# Variants of an antibody Fv against a halobacterial DUF2795 protein

The target was a DUF2795 domain-containing protein from Halobacteria.

Target sequence: MGAITLNELTDRLATLSYPVSLETVDRELGDTTLQLADGETTIGETLELVGTDRFDSENELESELFGALPRNAVGEPYQSEGEG

Starting Fv, with VH and VL each numbered sequentially: VH: EVQLLESGGGLVQPGGSLRLSCAASGFTFSDYAMSWVRQAPGKGLEWVSSIKSDDGRTYYADSVKGRFTISRDNSKNTLYLQMNSLRAEDTAVYYCARGIRRRSLSFFGAAVWGQGTTVTVSS VL: QAVLTQPASLSASPGASASLTCTLRSGRSVGFSFVYWYQQKPGSPPQYLLRYLSDSHKQQGSGVPSRFSGSKDASANAGILLISGLQSEDEADYYCMINHALGAVFGGGTKLTVL

Co-folded model of the target and the binder:
């Protein structure tokens, strides 16, 4: 599976059966590369930053992943990462 | 005390095969991702392959993809690397490495290392 | 493909500090990656020191003294390993590593000499 954008991520999260465990998200999507503004990461690495281990809905999982992703290249790293 | 003990290295001709083993003790083997990392004589470290704890997914460096196969036997606490179609550039010390923590989703961290086993591919 | 570049060697005096750099060369920001650091002494396997993404997401290896710390220099697109209060036993090769795509990439290593 190649790289996907943040817009495509929403479609991929919709393919999971909720409620879903952190381990299941990693198994299904952990190897997927996210293309970001001036970098890339994987869903698996992003899941390392999420503080919960179970997601009751797509909206919850999406919110946790987006909250864990780095801001754009000019964003404040402390604000995003410090609240985890 | 956590220990990783590699074996199976040796001298082999180009095109040959070897199977490396890594015996693990002192921790719950099935809980950790495991990796092989190699170091050619006088050179730096090169990641070779990893295998996850939860579902056994495998990952390979491009330089070995299609030639090497990582596997694990959780009932024997043993990690393996089957190396086929060996080339001179595969000559290295091969290290077995354990992931940083239990059920880490980041499988490429290596917190515990074995002593290594030497593979020499030479005519 | 990602390339991590480290200076081949660095010298520093006992008691001083050494700042070891690990530059990501591929147009990608190092800010999105944990930078892992390893120490290797002659004749021994590598040892894990620490990993650093940010001050909020970092981890010290078990038994690794606090005088080893990680940081990043965004303007240089580099991870940094700082070793303060250098001791003679800190003389070693130091490697950085990042996860990239479905694998890992090591830097070429820096030989630190403590004179």
């Amino acid at each position: 599976m190649g790289a996907i954008t943040l817009n495509e991520l929403t479609d991929r999260l919709a393919t999971l059966s909720y409620p879903v465990s952190l381990e299941t998200v990693d198994r299904e999507l952990g190897d997927t590369t996210l293309q970001l503004a001036d970098g890339e990461t994987t869903i698996g690495e992003t899941l390392e930053l999420v503080g919960t281990d179970r997601f009751d809905s797509e909206n919850e999982l999406e919110s946790e992943l987006f909250g864990a992703l780095p801001r754009n290249a000019v964003g404040e790293p402390y604000q995003s990462e410090g609240e985890g | 005390e956590v220990q990783l003990l590699e074996s199976g290295g040796g001298l082999v001709q180009p095109g040959g095969s070897l199977r490396l083993s890594c015996a693990a003790s002192g921790f719950t083997f099935s809980d950790y991702a495991m990796s092989w990392v190699r170091q050619a004589p006088g050179k730096g470290l090169e990641w070779v392959s990893s295998i996850k704890s939860d579902d056994g997914r495998t990952y390979y460096a491009d330089s070995v993809k299609g030639r090497f196969t990582i596997s694990r036997d959780n009932s024997k606490n043993t990690l393996y690397l089957q190396m086929n179609s060996l080339r001179a550039e595969d000559t290295a010390v091969y290290y077995c490495a354990r992931g940083i923590r239990r059920r880490s989703l980041s499988f490429f961290g290596a917190a515990v290392w074995g002593q290594g086993t030497t593979v020499t591919v030479s005519s | 493909q990602a390339v991590l570049t480290q200076p081949a060697s660095l010298s520093a005096s006992p008691g001083a500090s050494a700042s070891l750099t690990c530059t990501l060369r591929s147009g990608r920001s190092v800010g999105f990656s944990f930078v892992y650091w390893y120490q290797q002494k002659p004749g021994s396997p590598p040892q894990y020191l620490l990993r650093y993404l940010s001050d909020s997401h970092k981890q010290q290896g078990s038994g690794v003294p606090s005088r080893f710390s990680g940081s990043k220099d965004a303007s240089a697109n580099a991870g940094i390993l700082l070793i303060s209060g250098l001791q003679s036993e800190d003389e070693a090769d130091y490697y950085c590593m990042i996860n990239h795509a479905l694998g890992a990439v090591f830097g070429g290593g820096t030989k630190l000499t403590v004179l």

All structures and effects on binding were predicted computationally, not measured.

## VL Leu53Tyr

With Leu53Tyr in CDR-L2, the modelled interface improved greatly. The leucine had rested against target Leu49; the tyrosine kept that contact and reached target Pro70 too. Elsewhere, VL His57 gained a hydrogen bond to the Leu49 backbone, while VL Asn99 lost its bond to target Glu45. The larger ring probably covered the nonpolar Leu49 and Pro70 patch more fully. This mutant replaced the starting Fv as the reference.

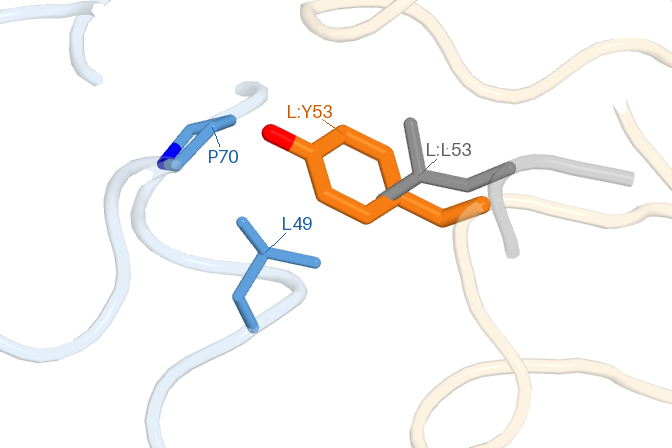
VL Leu53Tyr, with the old side chain in gray, the new one in orange and target Leu49 and Pro70 in blue. The close-ups each come from a single predicted structure, whose polar contacts are dashed; the text goes by what most predictions agree on, which may be fewer bonds.

## VH Asp55Gln

Asp55Gln in CDR-H2 left the modelled interface essentially unchanged. The aspartate had only grazed target Arg27, whereas the longer glutamine lay against it. Closer packing may have been offset by removing a negative charge near the arginine. The reference kept Asp55.

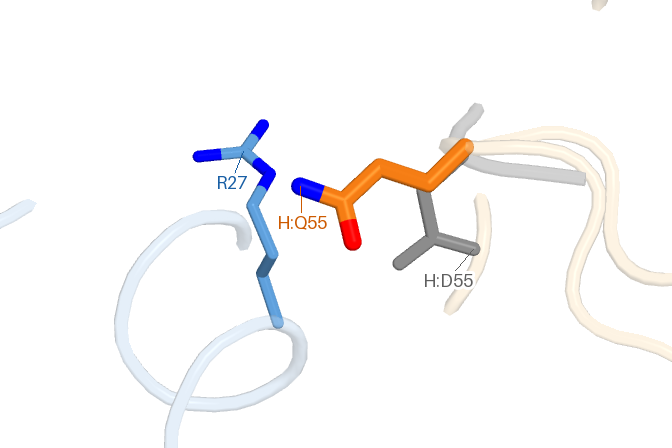
VH Asp55Gln beside target Arg27.

## VL His57Arg

The modelled interface deteriorated with His57Arg in CDR-L2. Like the histidine, the arginine packed against target Leu49 and hydrogen-bonded to its backbone. It also reached target Ala68, whose backbone gained a bond from VL Tyr53. These added contacts did not explain the result, and the change was dropped.

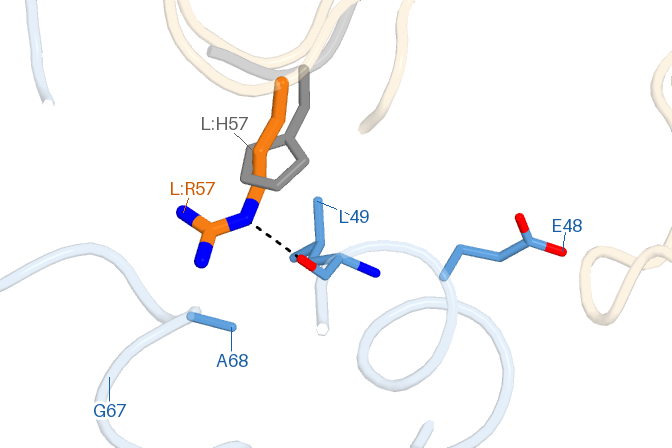
VL His57Arg with target Glu48, Leu49, Gly67 and Ala68.

## VL Phe34Tyr

Phe34Tyr added a hydroxyl in CDR-L1, and the modelled interface deteriorated. In the reference, the phenylalanine lay across Glu45, Glu48 and Leu49 on a target helix, with a backbone hydrogen bond to Glu45. The tyrosine retained only the Leu49 contact, suggesting that the hydroxyl could not be accommodated without shifting the ring. Phe34 stayed.

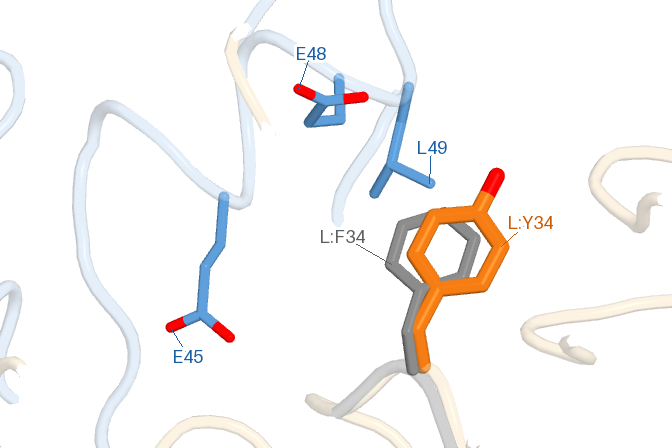
VL Phe34Tyr with target Glu45, Glu48 and Leu49.

## VL Phe34Asn

A smaller, polar replacement, Phe34Asn, also made the modelled interface deteriorate. The backbone bond to target Glu45 survived, but the packing along the helix disappeared. Salt bridges from VL Arg51 to target Glu48 and from VH Arg57 to target Asp26 were lost, although Arg57 gained a bond to the backbone of target Arg27. The site seemed to prefer a plain nonpolar ring, and the reference again kept phenylalanine.

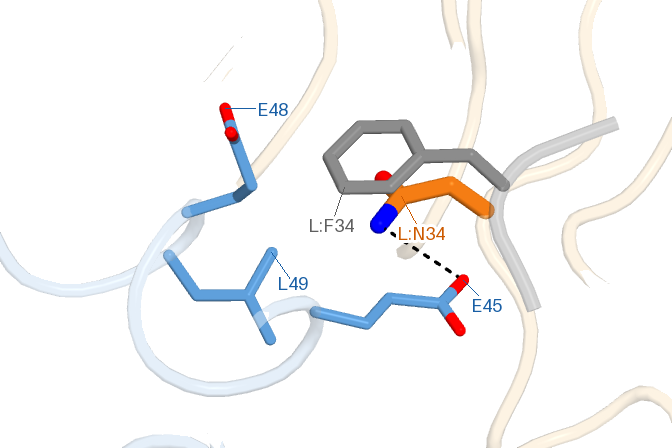
VL Phe34Asn with target Glu45, Glu48 and Leu49.

## VH Ser104Arg

In CDR-H3, Ser104Arg improved the modelled interface. The serine had made no lasting contact, but the arginine packed against target Leu22, hydrogen-bonded to the backbone of target Leu47 and formed a salt bridge with target Asp53. Meanwhile, VH Leu105 lost its packing against Leu22, VH Arg57 traded its salt bridge with target Asp26 for a bond to the backbone of target Arg27, and VL Phe32 reached target Asn72. The longer side chain probably helped by spanning a gap that serine could not. This mutant became the reference.

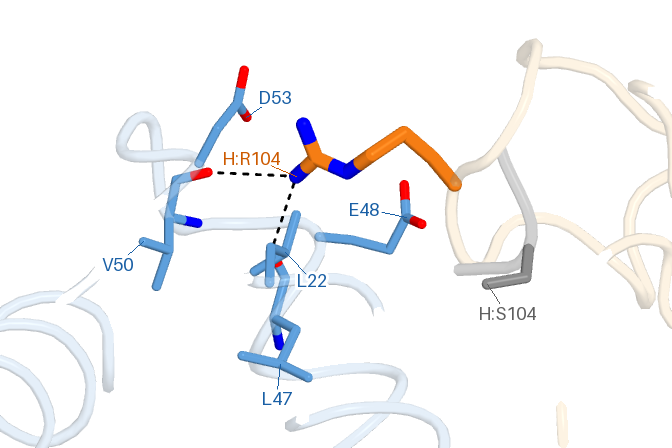
VH Ser104Arg, with the old binder laid onto the new pose, near target Leu22, Leu47 and Asp53.

## VH Arg104Leu

The modelled interface held about level after Arg104Leu. The leucine gave up the arginine's contacts with target Leu22, Leu47 and Asp53 and settled against target Asp26. Since an uncharged residue served about as well, the advantage over serine probably owed more to bulk than to the salt bridge. Arg104 remained in the reference.

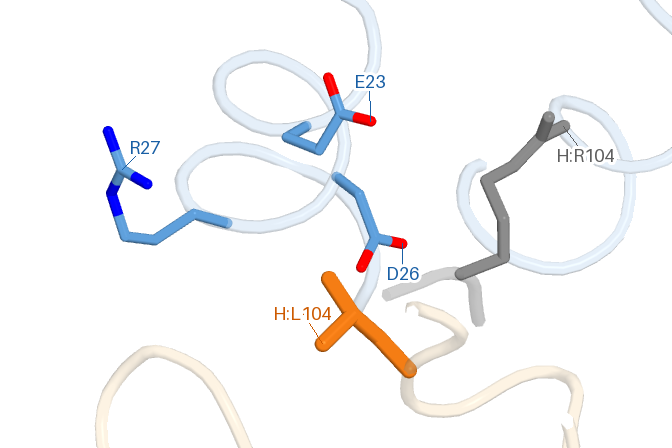
VH Arg104Leu, with the old binder laid onto the new pose, near target Glu23, Asp26 and Arg27.

## VL Leu102Asn

Leu102Asn in CDR-L3 caused the modelled interface to deteriorate. The leucine had leaned on Asp31 in a target loop, whereas the asparagine found no stable partner. VL Arg28 also lost a hydrogen bond to the backbone of target Glu40. Even beside an acidic residue, leucine's packing seemed more useful than an amide's capacity to hydrogen-bond, and the change was set aside.

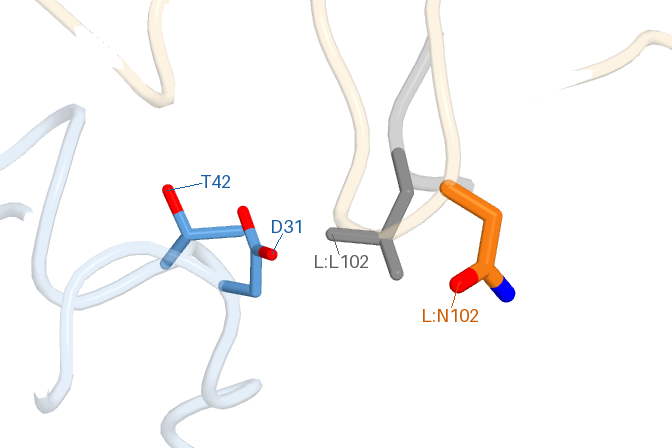
VL Leu102Asn with target Asp31 and Thr42.

## VH Tyr59Ala and VL Gly31Asn

When VH Tyr59Ala in CDR-H2 was combined with VL Gly31Asn in CDR-L1, the modelled interface deteriorated. The alanine lost the tyrosine's hydrogen bond and packing with target Asp31, while VL residue 31 only brushed target Pro70 in either form. VH Lys52 lost its salt bridge to target Asp26, and VH Asp55 its packing against target Arg27. VH Arg104 moved from target Leu22 to Asp26 and the Gly44 backbone. Removing the tyrosine was the likelier cause, but neither change was tested alone. Neither was kept.

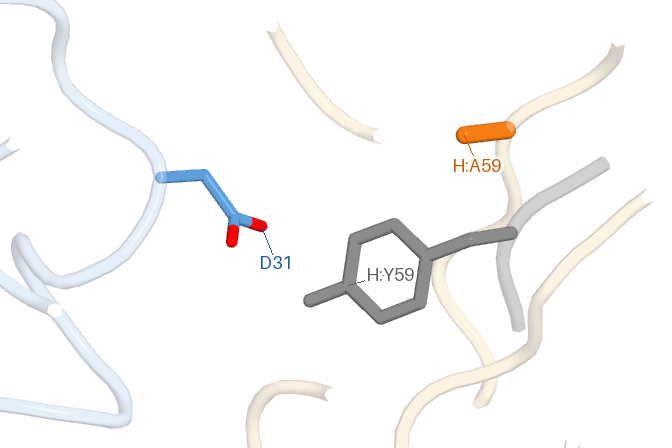
VH Tyr59Ala beside target Asp31.

## VH Arg101Lys

Arg101Lys in CDR-H3 made no appreciable difference to the modelled interface. The arginine had formed a salt bridge with target Glu48, and the lysine made no persistent contact. That bridge apparently contributed little, perhaps because VL Arg51 could also pair with Glu48. The reference was unchanged.

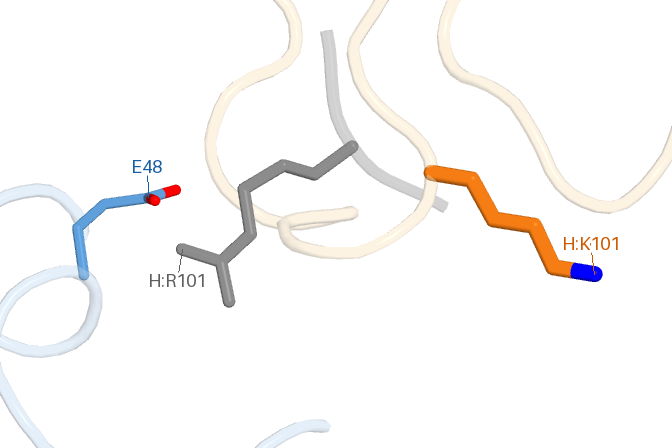
VH Arg101Lys beside target Glu48.

## VH Leu105Met

With Leu105Met in CDR-H3, the modelled interface deteriorated. The leucine had only skimmed target Asp26 and Glu48 in this reference, while the methionine packed against target Gly44 and Glu48. The contacts alone offered no explanation, though ordering a more flexible side chain may have carried a cost. Leu105 was retained.

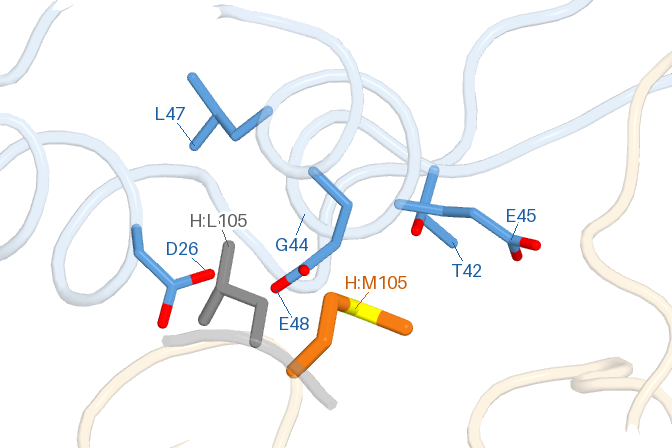
VH Leu105Met with target Asp26, Gly44 and Glu48.

## VL Gly27Tyr

The modelled interface deteriorated on introducing Gly27Tyr into CDR-L1. The glycine had been at the fringe of target Gly39 and Glu40, and the tyrosine made only glancing contact with these and target Asp38. VL Phe32 also lost its packing against target Asn72. The bulky ring may have disturbed the binder loop without finding a site of its own. The change was discarded.

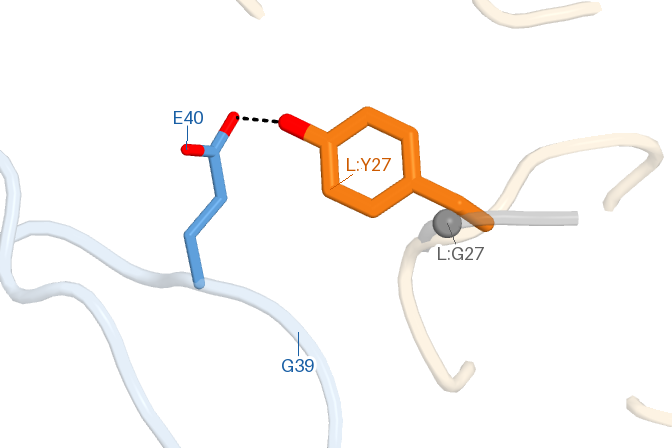
VL Gly27Tyr with target Gly39 and Glu40.

## VH Phe107Arg and VL Phe32Ile

Together, VH Phe107Arg in CDR-H3 and VL Phe32Ile in CDR-L1 improved the modelled interface. Phe107 had lacked a consistent partner, whereas the arginine formed salt bridges with target Asp26 and Asp31. In VL, the isoleucine kept the phenylalanine's packing against target Leu36, Gly39 and Pro70, gave up Asp38, Asn72 and Ala73, and added Glu40. VL Ser29 now packed against and hydrogen-bonded to target Asp38, and VH Leu105 regained target Leu22.

A positive charge between the aspartates was a plausible source of the gain, but its effect could not be separated from the repacking of CDR-L1. Both changes passed into the new reference.

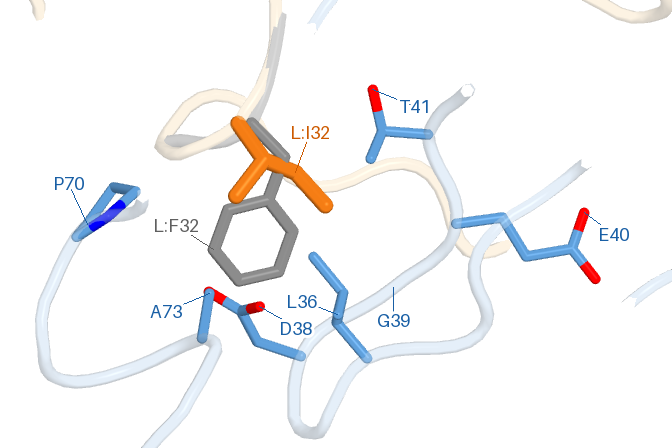
VL Phe32Ile with target Leu36, Asp38, Gly39, Glu40 and Pro70.

## VL Tyr53His

Tyr53His in CDR-L2 led the modelled interface to deteriorate. Both rings packed against target Leu49 and Pro70, so no lost partner accounted for the result. The smaller, more polar histidine probably covered this patch less effectively, which would fit tyrosine's earlier advantage over leucine. Tyr53 stayed.

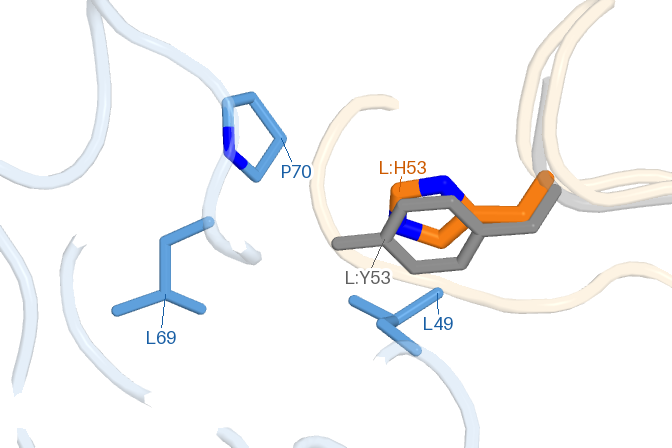
VL Tyr53His with target Leu49, Leu69 and Pro70.

## VH Arg107Asn and VL Ile32Tyr

In the mutant carrying VH Arg107Asn and VL Ile32Tyr, the modelled interface deteriorated. The asparagine lost the salt bridges to target Asp26 and Asp31 and scarcely reached target Glu45. The tyrosine kept target Leu36, Gly39 and Pro70, exchanged Glu40 for Asp38 and Ala73, and hydrogen-bonded to Asp38 and, through its backbone, to target Thr41. In VH, Lys52 switched its salt bridge from target Asp26 to Asp31, Arg103 met target Glu23, and Leu105 lost its packing against target Asp26 and Glu48.

The result was consistent with a useful charge at VH 107, but also with a preference for isoleucine over an aromatic ring at VL 32. Neither change was carried forward.

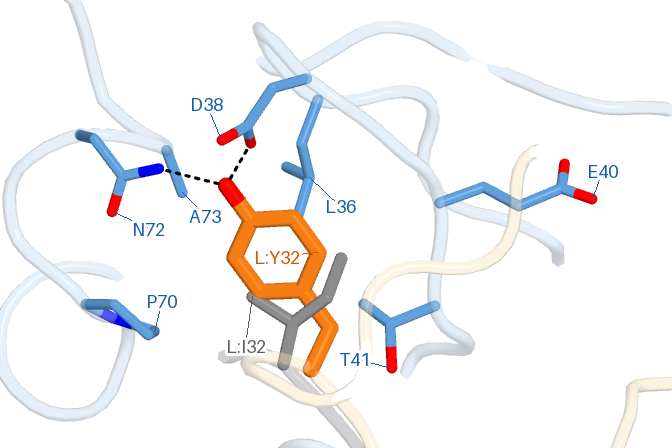
VL Ile32Tyr with target Leu36, Asp38, Thr41, Pro70 and Ala73.

## The final design and what the predictions favored

The best design carried VH Ser104Arg and Phe107Arg with VL Phe32Ile and Leu53Tyr. Its modelled interface was greatly improved over that of the starting Fv and was predicted with confidence.

Final Fv: VH: EVQLLESGGGLVQPGGSLRLSCAASGFTFSDYAMSWVRQAPGKGLEWVSSIKSDDGRTYYADSVKGRFTISRDNSKNTLYLQMNSLRAEDTAVYYCARGIRRRRLSRFGAAVWGQGTTVTVSS VL: QAVLTQPASLSASPGASASLTCTLRSGRSVGISFVYWYQQKPGSPPQYLLRYYSDSHKQQGSGVPSRFSGSKDASANAGILLISGLQSEDEADYYCMINHALGAVFGGGTKLTVL

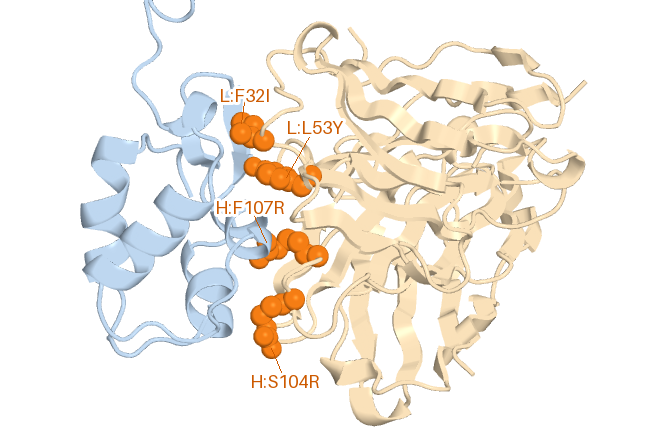
The whole final complex, with the target in pale blue, the binder in pale orange and side chains that differ from the start as orange spheres.

Around target Leu49 and Pro70, the predictions favored well-fitted aromatic rings: tyrosine at VL 53 to span both residues, and phenylalanine at VL 34 to lie along the helix from Glu45 to Leu49. Histidine suited VL 57 better than arginine. Target Leu36, Gly39 and Pro70 were covered by a hydrophobic side chain at VL 32, where isoleucine was favored in combination with VH Arg107.

At target Asp26 and Asp31, the favored arrangement was a basic cluster of VH Lys52, Arg57 and Arg107, supported by VH Tyr59 and the leucines at VH 105 and VL 102. The evidence for Arg107 and Tyr59 came only from paired changes. VH 104 appeared to need more bulk than serine but no particular charge, and Arg104 was not among the main contacts of the final model.

The predictions argued against smaller polar residues at the packing positions VL 34, 53 and 102, and against tyrosine at VL 27 or 34 and methionine at VH 105. Extra contacts or extra positive charge alone did not ensure better predicted binding to this acidic target.